The target is a HEPN domain-containing protein: MTIKILLEKYRKASYAYSYALQQNYSYALRQNYSSEEADQKLQSIGRDLDEAGFNLRKAVEPYGSDYLNKMSSLIITQLYKQGSYISALIDNKEKYLIKAFEDFNKASEAVDKFIEELDL

The starting binder is a nanobody, numbered sequentially along its chain: EVQLVESGGGLVQPGGSLTLSCAASGFTVSTRAMAWYRQAPGKKRELVAGIDSEGYTAYDDSVKGRFTISRDNAKNSVYLQMNSLRAEDTAVYYCARSKYLSLIFVDLVWGQGTLVTVSS

Predicted structure:
């Protein structure tokens, strides 16, 4: 499986998780799911994102420990910034929303750029 | 019962160092992503550093090269080594655990916080 395909799977899993978080908030308001069912669904989708991120990091491992450490740091950073952006959306914190989105986009672009530079 | 108890805060001069500790109970720290956040007066809580279940780390740009997050599995604790402290590092520091097994930092479990004051 090429690293480009693994990046695409990571992006799809990242989107699915963000979407599920926003839906869970909406579902809680409409009471479409129990709290436990919503948590189990989020946990399953979160595990899919973890697996996709792990697979992407493992694909970098043959390039050496410096590359693996950098990829891991970039993925962690992107996930933190993504969490901050989603929290700002859910809490309607307009004051922080623009910066949180910009920080998330920059972190996401850094992952993409790192992979593109490896794609000999 | 899941608990996180921070300690090690205090008053320190610029350029000084502190070590913050986070003692965890009710779960094993190595099975979760752990993080340090900080909150200055009138500001929202912001990520400082994170460590995933495999031990990889990420840092906010403002603290890179100065702060180090680490984990001691035998003591079930997470630490933040803070060097070259600056006035802008003044904040209440919180230890946090992700709700899920993943790197995803939404819906966190928090400690009570420990105050760090950096002043002449």
């Amino acid at each position: 499986m090429t690293i480009k395909i693994l990046l695409e799977k990571y992006r799809k899993a990242s989107y699915a998780y963000s979407y599920a978080l926003q839906q869970n908030y909406s579902y809680a308001l409409r009471q479409n799911y129990s709290s436990e069912e919503a948590d189990q669904k989020l946990q399953s989708i979160g595990r899919d994102l973890d697996e996709a991120g792990f697979n992407l990091r493992k694909a970098v491992e043959p390039y050496g420990s410096d590359y693996l450490n950098k990829m891991s740091s970039l993925i962690i950073t992107q996930l933190y910034k993504q969490g901050s952006y989603i929290s700002a959306l859910i809490d309607n914190k307009e004051k922080y929303l623009i910066k949180a989105f910009e920080d998330f986009n920059k972190a996401s672009e850094a992952v993409d750029k790192f992979i593109e530079e490896l794609d000999l | 019962e899941v608990q996180l108890v921070e300690s090690g805060g205090g008053l320190v001069q610029p350029g000084g160092s502190l070590t913050l500790s986070c003692a965890a109970s009710g779960f094993t720290v190595s099975t979760r992503a752990m993080a340090w956040y900080r909150q200055a007066p009138g500001k929202k809580r912001e990520l400082v550093a994170g460590i995933d279940s495999e031990g990889y780390t990420a840092y906010d740009d403002s603290v890179k090269g100065r702060f180090t997050i680490s984990r001691d599995n035998a003591k079930n604790s997470v630490y933040l080594q803070m060097n070259s402290l600056r006035a802008e590092d003044t904040a209440v520091y919180y230890c946090a655990r992700s709700k899920y097994l993943s790197l995803i930092f939404v819906d966190l479990v928090w400690g009570q916080g420990t105050l760090v004051t950096v002043s002449s």

All structures here are computer models, and the effects on binding are predicted from them rather than measured.

Would the binder bind better or worse after D107L? Neither: predicted binding is similar. In CDR3, the aspartate has no steady partner, whereas the leucine rests against target Q43. However, the binder shifts and its Y100 loses contact with that same glutamine, so the gain and loss may cancel. The starting sequence remains the working design.

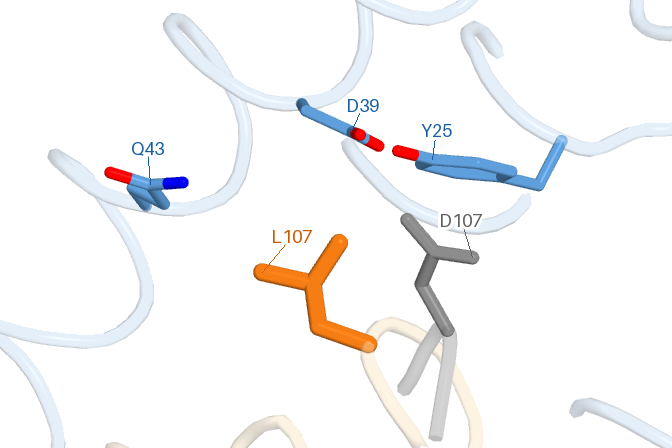
D107L near target Y25, D39 and Q43, with the old binder laid onto the new pose, the old side chain gray, the new one orange and target residues blue. In every panel, a dashed line is a polar contact in that particular model; a bond that most other predictions lack is treated as absent in the text.

I only have budget for mutants that improve binding. Does A58F qualify? It doesn't; predicted binding falls sharply. This CDR2 alanine sits against target I76, and with phenylalanine there the binder has no reliable placement. A hydrophobic neighbor suits isoleucine, but the ring is probably too large for the space.

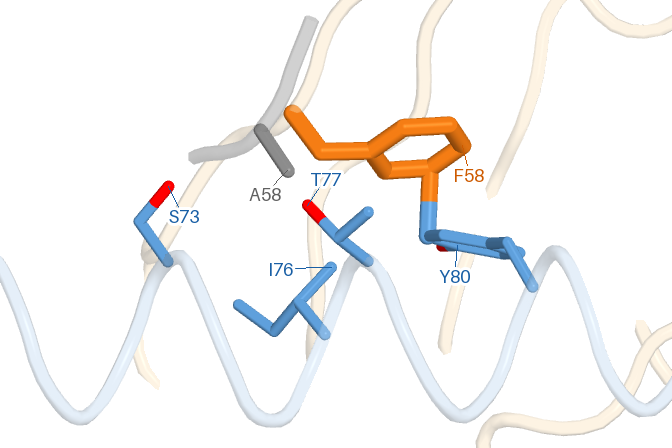
A58F with target S73, I76, T77 and Y80.

Does the E54R mutant still hold onto the target as well as before? No, it is predicted to hold far less well. The CDR2 glutamate only grazes target F54, yet the mutant's position becomes uncertain. Charge may explain this: binder D52 forms a salt bridge with target R57, which a nearby arginine could repel.

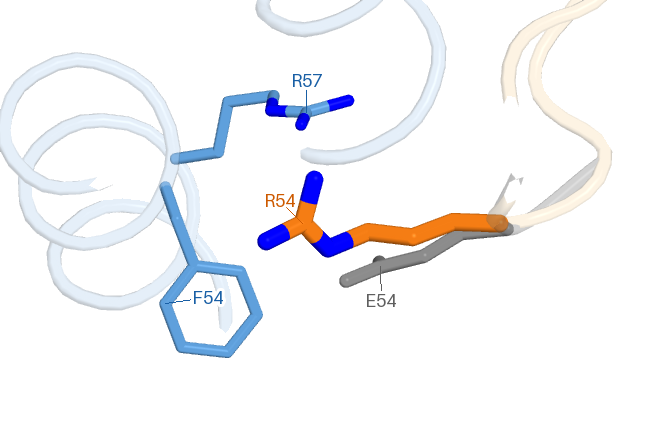
E54R laid onto the earlier pose, beside target F54 and R57.

Would binding be better or worse after A58K? Much worse, according to the prediction. The alanine against target I76 gives way to a long, charged side chain, and no convincing complex emerges. Like phenylalanine, lysine probably crowds the site, and burying its charge could add to the cost.

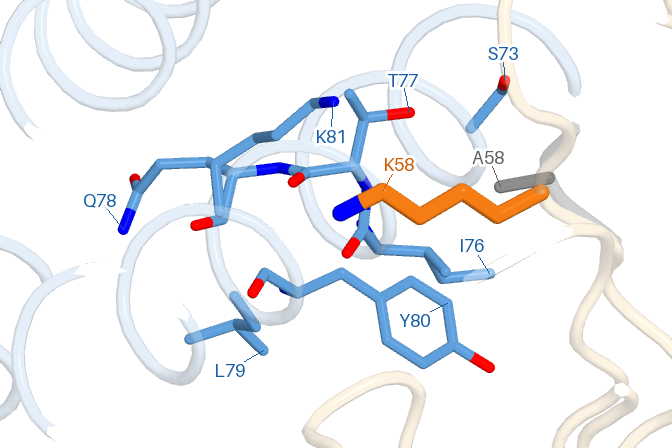
A58K on the earlier pose, with target residues including I76, Y80 and K81.

If only stronger binders make the budget, does Y100P qualify? It doesn't; computed binding goes down. The CDR3 tyrosine lies against target Q43, while the proline mutant has no dependable binding position. Proline removes the aromatic ring and restricts the backbone, and either could unsettle the loop.

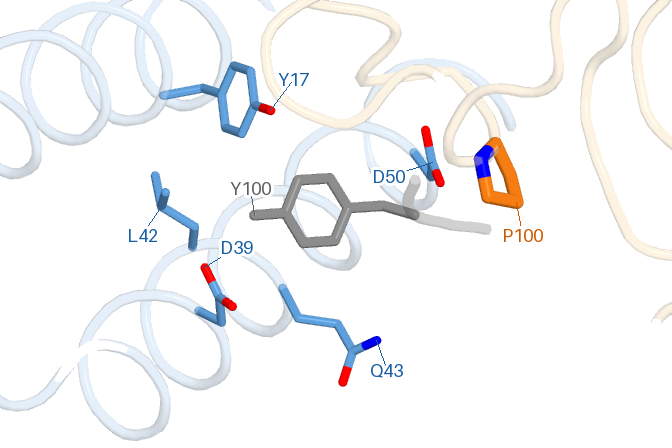
Y100P on the earlier pose, near target Y17, D39, L42, Q43 and D50.

Does the Y56V mutant keep its hold on the target? No, its predicted hold is far weaker. This CDR2 tyrosine contacts L68 and S72 on a target helix. Valine is also hydrophobic but probably too short to span them, which could explain why the mutant cannot be placed with confidence.

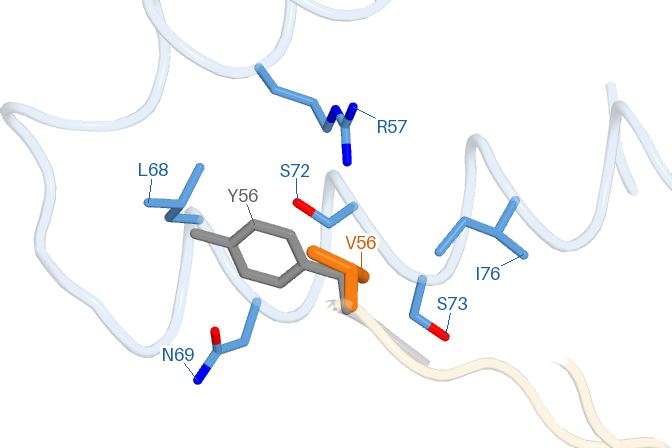
Y56V on the earlier pose, with target residues including L68, N69 and S72.

Would the binder bind better or worse after T57F? Worse, the prediction says. The CDR2 threonine only brushes target S73 and I76, and phenylalanine leaves the binding arrangement in doubt. A light contact need not mean spare room: the ring may disturb the neighboring binder residues Y56 and A58.

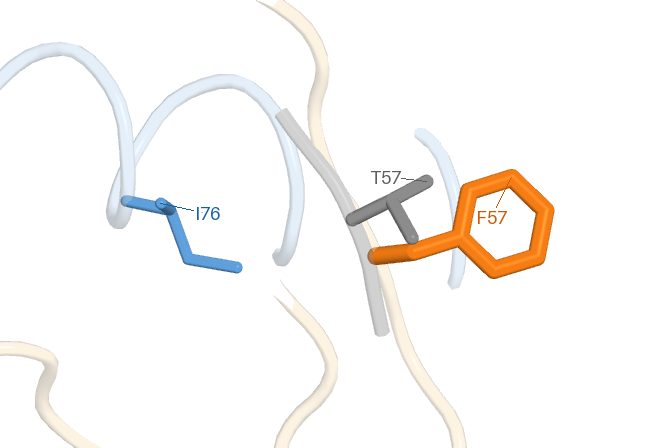
T57F beside target I76.

Does S30G earn a place in a budget reserved for improvements? It doesn't; binding is expected to drop. This CDR1 serine has no steady contact with the target, so contacts do not explain the result or the mutant's uncertain placement. Glycine may make the loop too flexible.

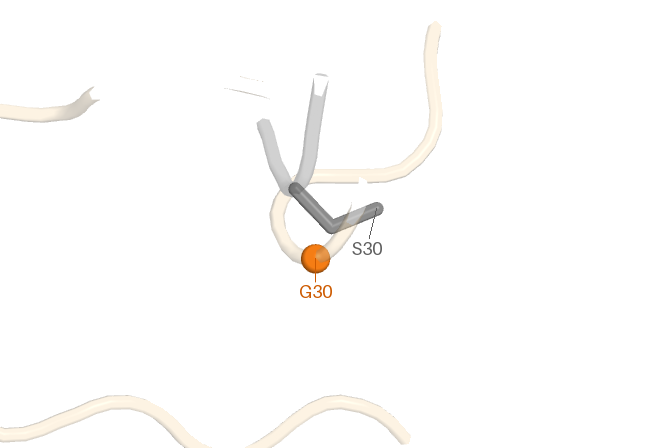
S30G, with no target residue close enough to be drawn.

Does the S102P mutant hold on as well as the working design? No, it is predicted to hold less well. The backbone of this CDR3 serine hydrogen-bonds to target D50, whereas the mutant has no well-defined fit. Proline lacks the backbone NH that can donate a bond to aspartate, a likely reason for the loss.

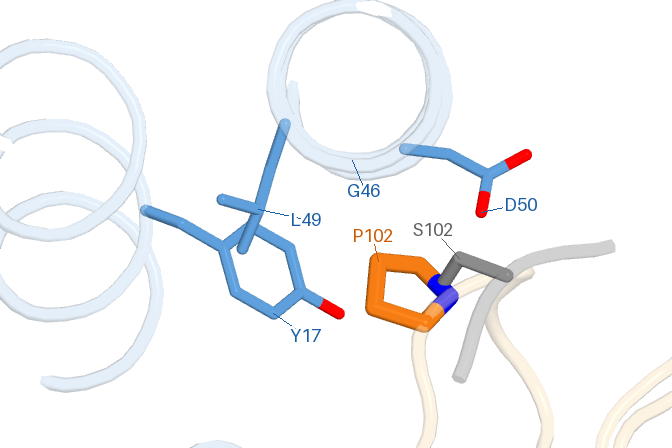
S102P with target Y17, G46, L49 and D50.

Would the binder do better or worse with Y100G? Far worse, in the model. Glycine removes the whole side chain that meets target Q43, and the binder's position becomes unclear. The drop exceeds that for proline, perhaps because glycine loosens CDR3 as well as giving up the ring.

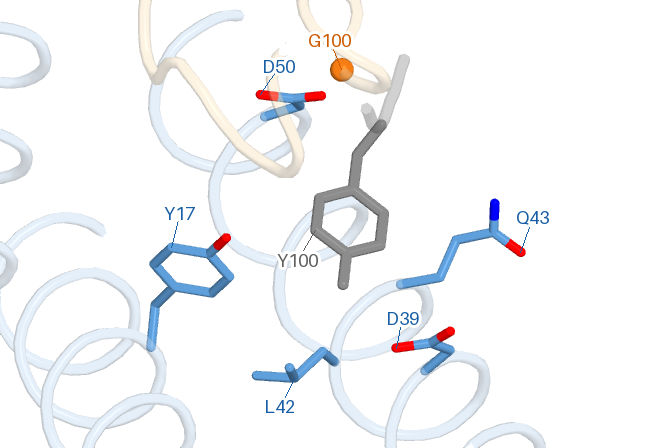
Y100G on the earlier pose, near target Y17, D39, L42, Q43 and D50.

I can only pay for gains in binding. Does L103R qualify? It doesn't; predicted binding declines. This CDR3 leucine touches target L79 while its backbone hydrogen-bonds to target D50. Arginine yields no trustworthy arrangement, plausibly because it brings a charge into a hydrophobic contact.

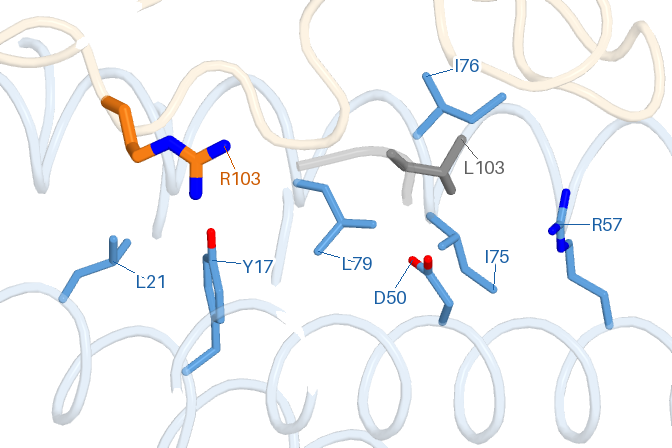
L103R on the earlier pose, with target residues including D50, R57, I76 and L79.

Does the G50F mutant grip the target as well as before? No, its computed grip is much weaker. The CDR2 glycine lies just within reach of target Y80. Two aromatic rings can pair favorably, but this mutant has no reliable placement, suggesting that phenylalanine takes up room the target's tyrosine needs.

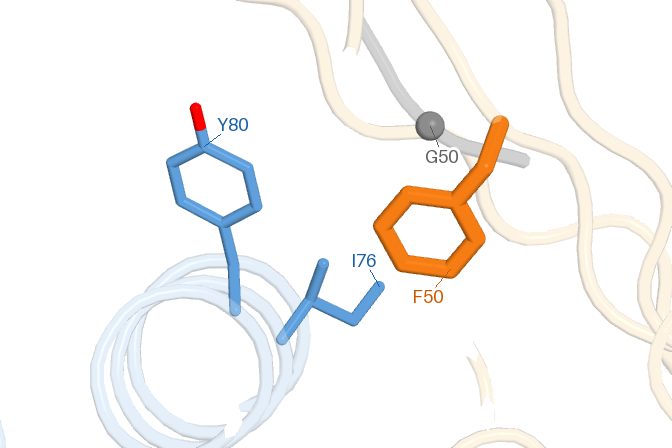
G50F beside target I76 and Y80.

Would the binder bind better or worse after A35I? Better, by prediction, and A35I enters the working design. The CDR1 alanine touches target Y80, yet the isoleucine has no steady target contact. Instead the binder shifts: its L47 gains a backbone hydrogen bond to target Y80, and its Y56 trades contact with target L68 for a hydrogen bond to target N69. Binder K44 moves from target Y96 to D91, and binder D60 loses its salt bridge with target K81. The benefit seems to come indirectly, through this reseating.

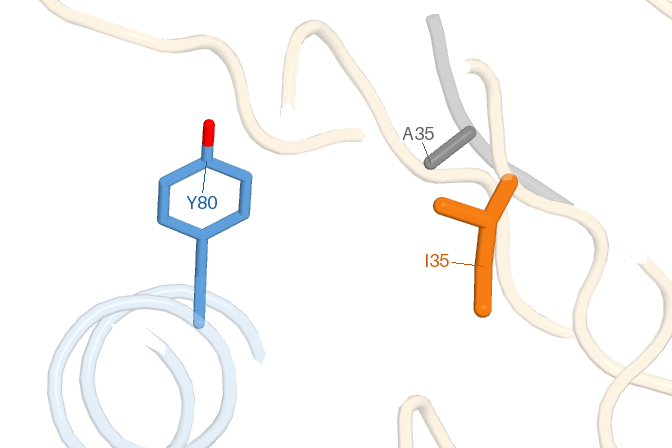
A35I beside target Y80.

With a budget for improvements alone, does adding Y100L qualify? It doesn't; predicted binding falls steeply. In the working design, which now carries A35I, this tyrosine hydrogen-bonds to the backbone of target Q43 and lies along target G46, R47 and D50. Leucine leaves the complex ill-defined. Like proline and glycine, it offers neither a flat ring nor a hydroxyl, so hydrophobicity alone appears insufficient.

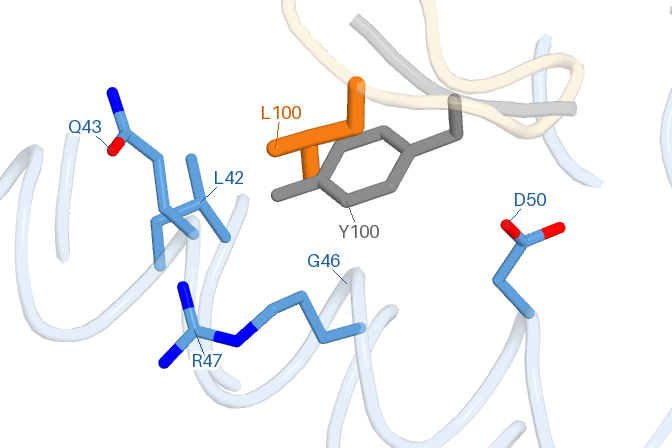
Y100L on the earlier pose, near target L42, Q43, G46, R47 and D50.

Does the binder hold on as well once A58V is added? Yes, it is predicted to hold even better, so A58V joins A35I in the working design. Valine meets target I76 and Y80, just as alanine does in the A35I design, while binder E54 and L101 both gain contact with target F54. A small nonpolar addition probably fills space that phenylalanine and lysine overfill, although those two are tested without A35I.

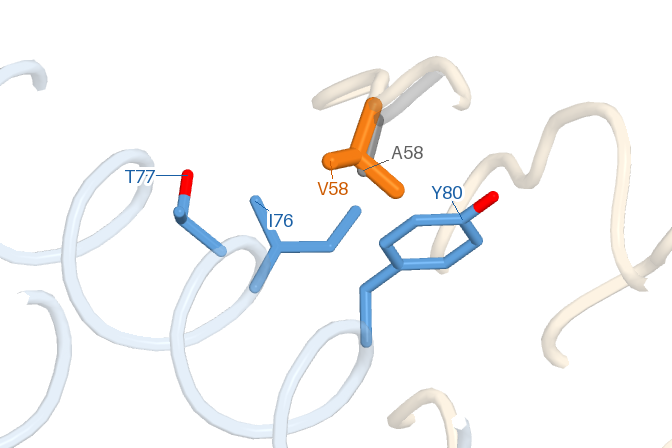
A58V with target I76, T77 and Y80.

Would binding be better or worse after L103A? It is predicted to be far worse, and the working design keeps its leucine. That side chain now rests on target I76, whereas alanine only skims target D50. The binder shifts, and its E54 gains a salt bridge with target R57. However, binder L47 and Y100 lose their hydrogen bonds to target Y80 and Q43, respectively, and binder L101 leaves target F54. Together with L103R, this suggests that nonpolar bulk here steadies the wider interface.

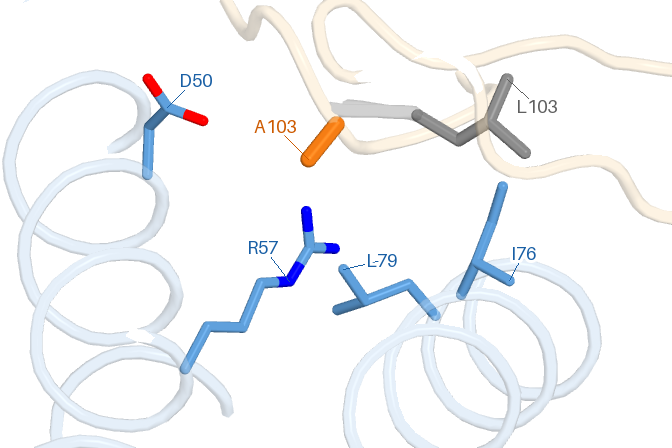
L103A with target D50, R57, I76 and L79.

The best design is A35I/A58V, predicted to bind far better than the start, with a confidently modelled interface: EVQLVESGGGLVQPGGSLTLSCAASGFTVSTRAMIWYRQAPGKKRELVAGIDSEGYTVYDDSVKGRFTISRDNAKNSVYLQMNSLRAEDTAVYYCARSKYLSLIFVDLVWGQGTLVTVSS

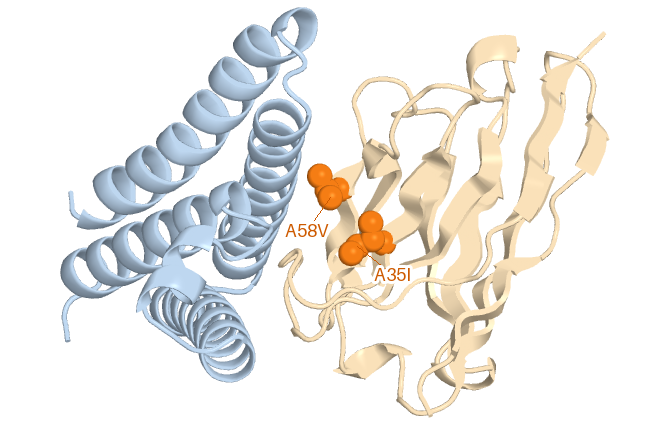
The whole A35I/A58V complex, with the target pale blue, the binder pale orange and the mutated side chains as orange spheres.

The predictions favor a binder that fits closely around target I76 and Y80 without crowding them. On the binder, that means valine at 58, leucine at 103 and glycine retained at 50, with isoleucine at 35 apparently helping to set the pose. They also favor two binder tyrosines that combine packing with hydrogen bonding: Y56 against target N69, S72 and I76, and Y100 along the target helix from Q43 to D50. Serine suits binder position 102, where both backbone and side chain bond to target D50, and the binder's acidic D52 and E54 appear to suit the area around target R57.

On the binder, the predictions argue against phenylalanine at 50, 57 or 58, positive charge at 54, 58 or 103, and smaller side chains at 56, 100 or 103. They also disfavor proline at 100 or 102 and glycine at 30 or 100, which may disturb the shape of the binding loops.